# Editing a minibinder against MTH_1184

The target was protein MTH_1184 from Methanothermobacter thermautotrophicus.

Target sequence: MYIIFRCDCGRALYSREGAKTRKCVCGRTVNVKDRRIFGRADDFEEASELVRKLQEEKYGSCHFTNPSKRE

Starting binder sequence: SLRALRAFVRHHRRRLRQINDPLIRRLLRKLDAESSVDRQIILIMEFLARNRSPGYLVLMDEFANNLQEFPGISDAEADRYMDLWIRIVRENQ

This is the structural model for those sequences.
Amino acid sequence: MYIIFRCDCGRALYSREGAKTRKCVCGRTVNVKDRRIFGRADDFEEASELVRKLQEEKYGSCHFTNPSKRE
Amino acid sequence: SLRALRAFVRHHRRRLRQINDPLIRRLLRKLDAESSVDRQIILIMEFLARNRSPGYLVLMDEFANNLQEFPGISDAEADRYMDLWIRIVRENQ
């Protein structure tokens, strides 16, 4: 069983239920027990889908676009 | 373990192949040319640190979360890659 929550930086995270911490790419170590639970999933693929949906809501449409011009 | 890391990369390469994006196609070509799973993971981490569009940000969240939960990847392995990735992200801000 997996739970979905957020880092203070706004990224969506998931972990197995019972995990105490989770590292975010922003550099934070998130204490899982302190977090609002946004969803639950039975396996990591389902958890990844829920994280994707949360981040699509935050960022709007999740389209891939060409990067900024490079020099 | 190495077997688990290879499975992790294979899972994500499968996902990446479904995305119609020229930068992802270029990344996939680099991954095809790289035989080391460690370097393949680093290539993906560098790519995701450099590209900030919403689709790439969602991929970054998936990759980071899966790295820490993928069956067979030890906590020590995951911590090592996450620490490296945090540094790479800072260097590309």

All structures and effects described here were computed, and none was measured in an experiment.

## Round 1: M60D and P71Y

The edits M60D and P71Y left predicted affinity about the same. In binder helix 4, M60 had touched target R11 and V25, whereas aspartate formed a salt bridge with R11 alone. Loop position 71 met target F44 with either side chain. Binder I19, D21 and I24 lost target F64, perhaps offsetting the new charge pair. The starting sequence remained the working design.

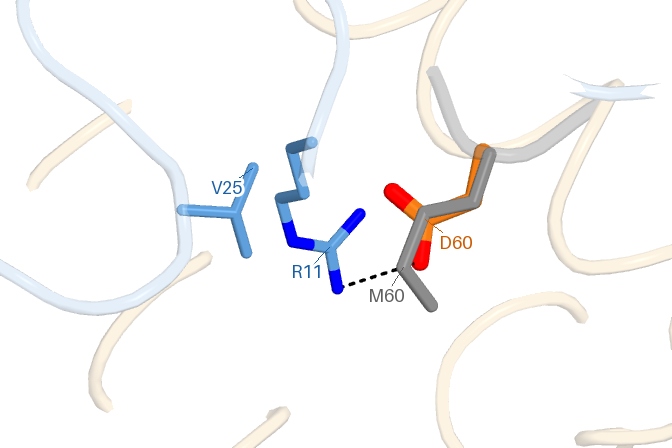
M60D, with the old side chain in gray, the new one in orange, and target R11 and V25 in blue. The close-ups each come from a single predicted structure, whose polar contacts are dashed; only those that persist from model to model count as bonds in the text.

## Round 2: N51A and D83Y

With N51A and D83Y, predicted affinity was essentially unchanged, and neither edit was kept. Binder loop position 51 had no lasting target contact before or after. In helix 5, tyrosine gave up the salt bridge from D83 to target K23. That bridge may have been dispensable because binder D79 also paired with K23.

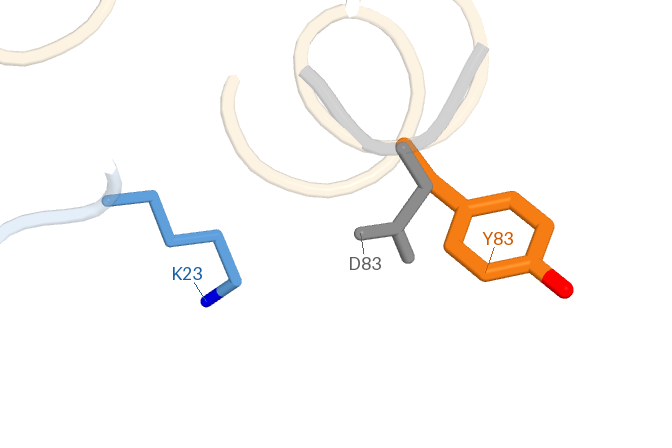
D83Y beside target K23.

## Round 3: D21F and M82Y

Predicted affinity was slightly lower after D21F and M82Y, so both were dropped. Phenylalanine in the binder loop extended its contact from target F64 to T65 and N66. In helix 5, tyrosine retained methionine's contacts with target K23 and V25 and added hydrogen bonds to the backbone there. However, binder G55 lost its backbone hydrogen bond with target H63, suggesting that accommodating the rings had a cost elsewhere.

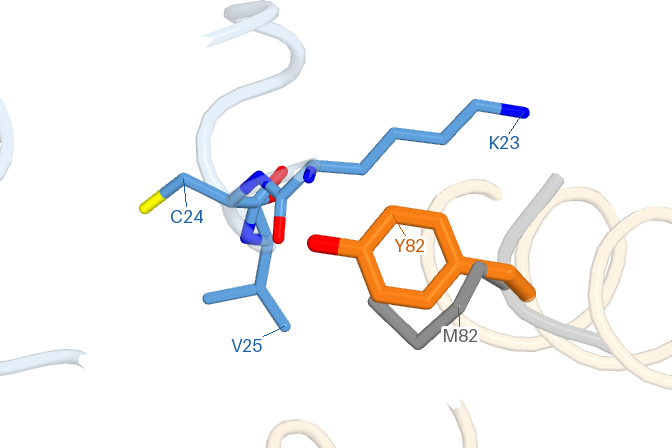
M82Y with target K23, C24 and V25.

## Round 4: R15W and E69Y

Pairing R15W with E69Y made no real difference to predicted affinity. In helix 1, tryptophan replaced a positive charge near target R52 and rested against that arginine. In helix 4, tyrosine stayed against target Y2, Y14 and S15 but forfeited glutamate's salt bridges to R16 and R22. Reduced repulsion may have balanced lost attraction. The working design stayed as it was.

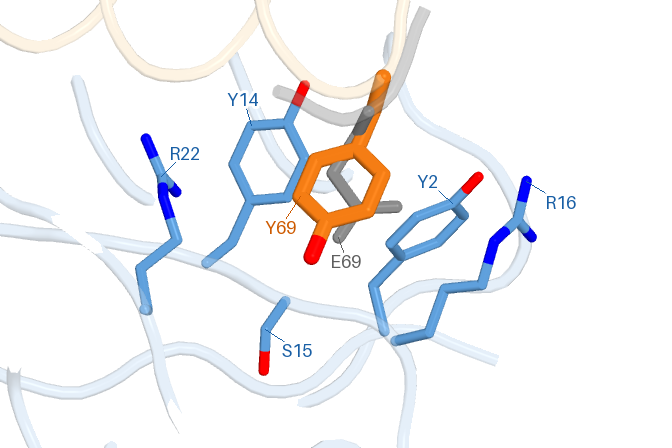
E69Y among target Y2, Y14, S15, R16 and R22.

## Round 5: N66M

The single edit N66M gave higher predicted affinity. In binder helix 4, asparagine had hydrogen-bonded to target Y14 and S48. Methionine held Y14 through its own backbone and reached target F44. A flexible, nonpolar side chain probably suited this aromatic neighborhood better than a small amide. N66M entered the working design.

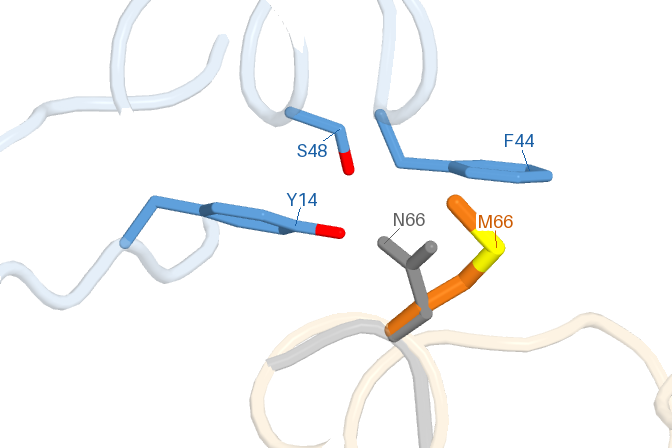
N66M with target Y14, F44 and S48.

## Round 6: E62Q and F70H

Predicted affinity held steady with E62Q and F70H, and the pair was set aside. In helix 4, E62 had only grazed target S48, V51 and R52, while glutamine settled against S48 and hydrogen-bonded to its backbone. Histidine in the binder loop kept little of F70's contact with target F44, and binder M66 lost F44 too. A gain and a loss may have cancelled.

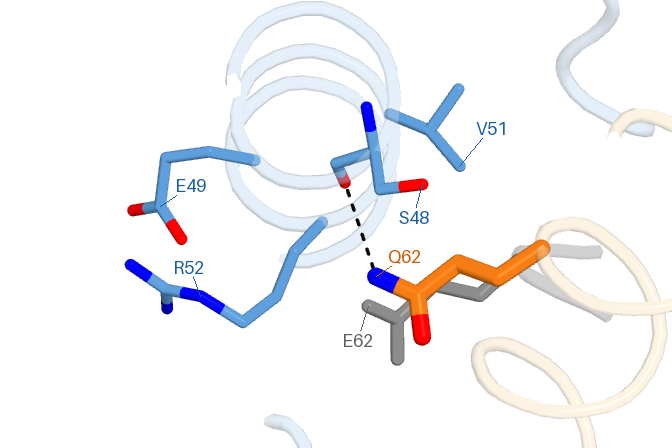
E62Q near target S48, E49, V51 and R52.

## Round 7: S53G and M66N

S53G and M66N together yielded slightly lower predicted affinity. Glycine removed the binder loop's faint contact with target H63. Restoring asparagine at binder position 66 preserved a hydrogen bond to target Y14 but sacrificed the contact with F44. This agreed with round 5, although glycine may also have contributed. The working design kept S53 and M66.

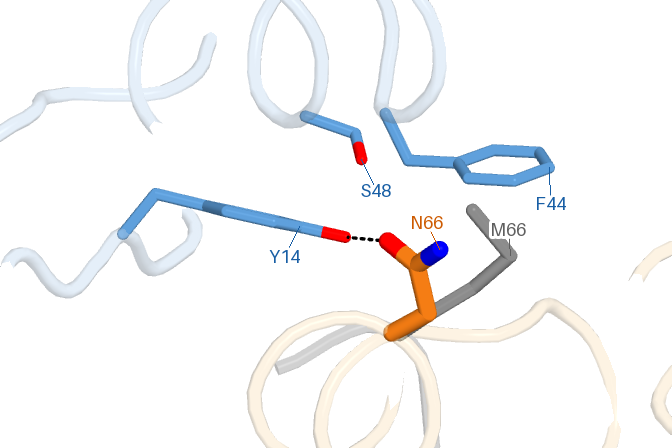
M66N with target Y14, F44 and S48.

## Round 8: N65I

After N65I, predicted affinity was far lower, and the edit was rejected. From helix 4, N65 had hydrogen-bonded to the backbone of target A12 and Y14 while lying against L13 and Y14. Isoleucine has no side-chain donor or acceptor to satisfy that strand, which likely explained the drop. The edited binder could not be placed reliably, so its contacts were unknown.

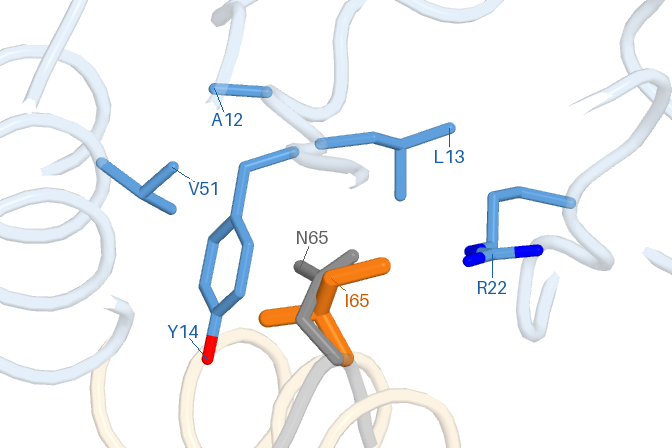
N65I with target A12, L13, Y14, R22 and V51.

## Round 9: P71L and I86S

P71L and I86S produced no appreciable shift in predicted affinity and were not retained. Leucine in the binder loop lost proline's contact with target F44. In helix 5, serine still touched target V25 but no longer reached G27. These peripheral contacts seemed to matter little, though a new one between binder H11 and target F44 may have compensated.

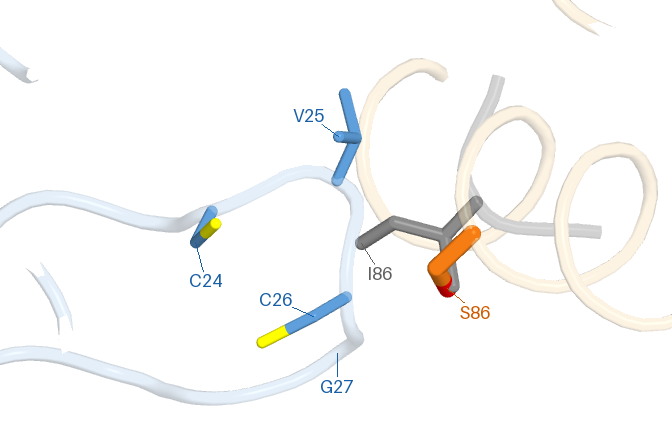
I86S alongside target C24, V25, C26 and G27.

## Round 10: I19Y

Predicted affinity was lower with I19Y. In helix 1, isoleucine had rested on target F64, whereas tyrosine lay against target T65 and N66. Binder D21 and I24 also lost F64, and binder P54 lost target Y59. The larger ring may have fitted poorly in the cluster around F64, although similar F64 losses in round 1 had carried no net penalty. The working design kept I19.

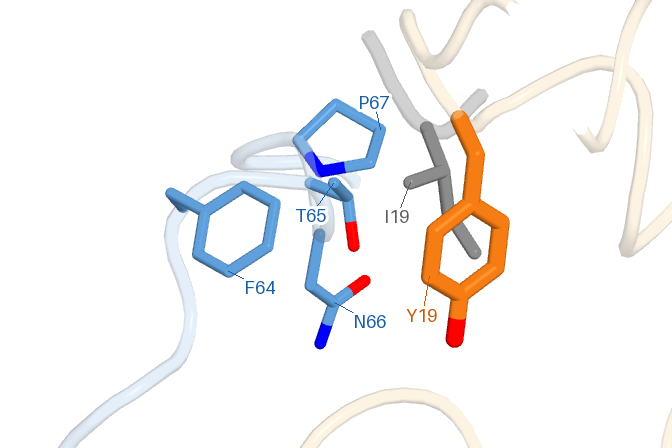
I19Y with target F64, T65, N66 and P67.

## Round 11: S53E

S53E left predicted affinity roughly level and was not adopted. Serine in the binder loop had just brushed target H63, while glutamate contacted F64 and formed a salt bridge with R70. Binder Y56 meanwhile lost its hydrogen bond to target T65. A charge pair near the end of a chain may add little, since water competes for it and ordering a tail has a cost.

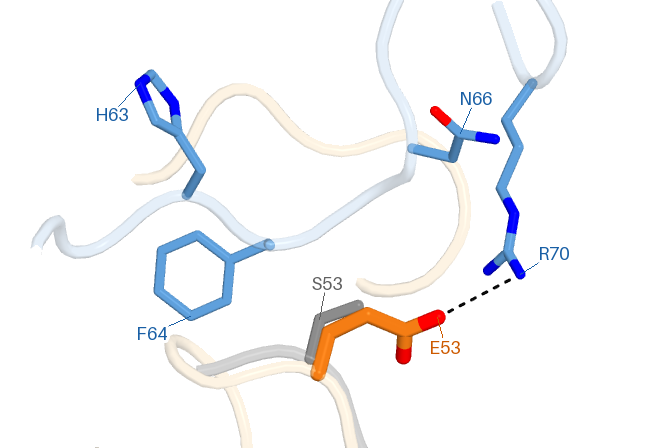
S53E near target H63, F64, N66 and R70.

## Round 12: D21W

Much lower predicted affinity followed D21W, which was discarded. Aspartate in the binder loop had touched target F64, but with tryptophan no dependable arrangement of the complex emerged. The bulky indole may have been too large here. Phenylalanine, a smaller ring, had been accommodated in round 3 with only a slight decline for that pair of edits.

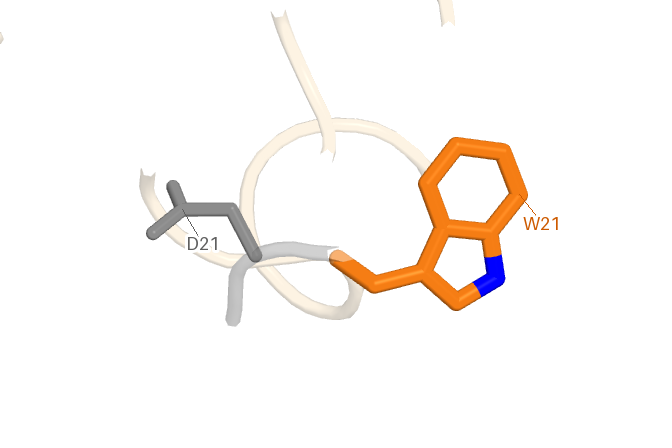
D21W, with the old binder laid onto the new pose and no target residue close enough to draw.

## Round 13: Y56L and V58S

The helix 4 edits Y56L and V58S resulted in lower predicted affinity, and neither was kept. Y56 had leaned on target F64 and hydrogen-bonded to T65, while leucine scarcely reached F64. V58 had fitted against target R52, Q55 and Y59, while serine offered only a hydrogen bond from its backbone to Q55. Both edits reduced packing, so either could have been responsible.

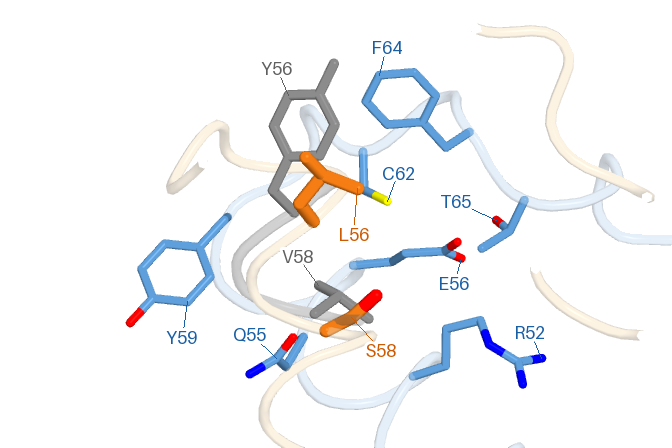
V58S and Y56L with target residues including R52, Q55, Y59, F64 and T65.

## Round 14: E62Q and D75E

Combining E62Q with D75E gave higher predicted affinity, and both joined the working design. Glutamine replaced glutamate's glancing contacts with a hydrogen bond to the backbone of target S48 and a snug fit against S48 and V51. Binder R15 also traded its closeness to the like-charged target R52 for a hydrogen bond to S48. Position 75 in helix 5 made no persistent target contact with either side chain. The contacts pointed to Q62, whose benefit F70H may have masked in round 6, but E62Q was never tested alone.

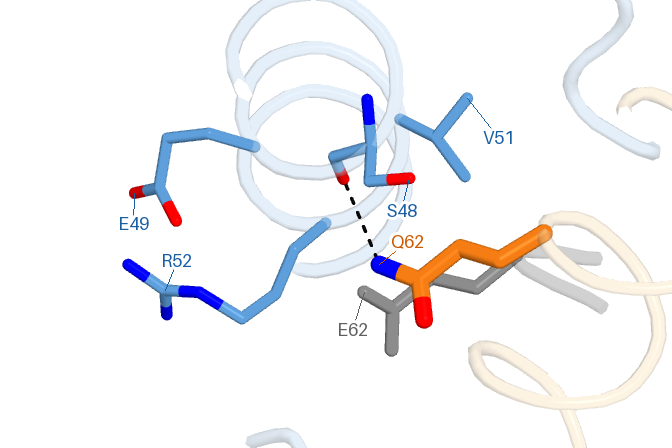
E62Q beside target S48, E49, V51 and R52.

## Round 15: D21V and D61E

Predicted affinity was higher with D21V and D61E, and both were carried forward. Valine kept the binder loop against target F64, now with a compact nonpolar side chain. In helix 4, glutamate preserved aspartate's hydrogen bonds to target Q55 and the A12 backbone and added one to Y59. It still touched target R11, though without the salt bridge. Longer reach at 61, a more hydrophobic contact at 21, or both could have explained the gain.

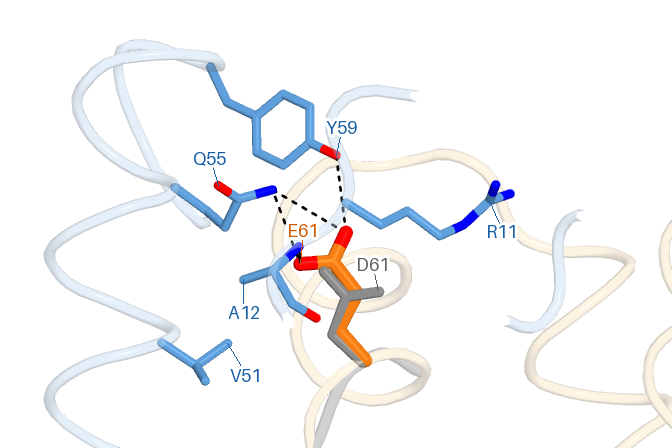
D61E with target R11, A12, V51, Q55 and Y59.

## The final design and what the target wanted

The best design carried D21V, D61E, E62Q, N66M and D75E. Its predicted affinity was far higher than that of the start, and its interface was modelled with moderate confidence.

Final binder sequence: SLRALRAFVRHHRRRLRQINVPLIRRLLRKLDAESSVDRQIILIMEFLARNRSPGYLVLMEQFANMLQEFPGISEAEADRYMDLWIRIVRENQ

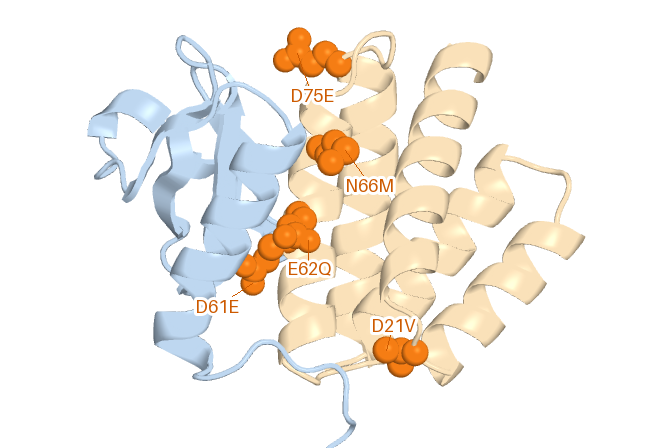
The whole final complex, with the target in pale blue, the binder in pale orange, and side chains that differ from the start as orange spheres.

The predictions favored an interface carried by binder helix 4, with polar side chains that reached the target backbone: asparagine at 65 for A12 and Y14, glutamate at 61 for A12, and glutamine at 62 for S48. Binder E69 supplied a negative charge opposite target R22.

Around these, the predictions favored nonpolar cover for the target's aromatic rings. Binder M66 and F70 met target F44, binder V58 met target Y59, and binder I19, V21, I24 and Y56 surrounded target F64. Helix 5 positions 83 and 86 appeared more tolerant.

The changes to avoid, by these predictions, were replacing the amide at binder position 65 with a hydrophobic group, putting bulky rings at 19 or 21, and shrinking 56 and 58 together. New salt bridges from 53 or 60 brought no net predicted gain.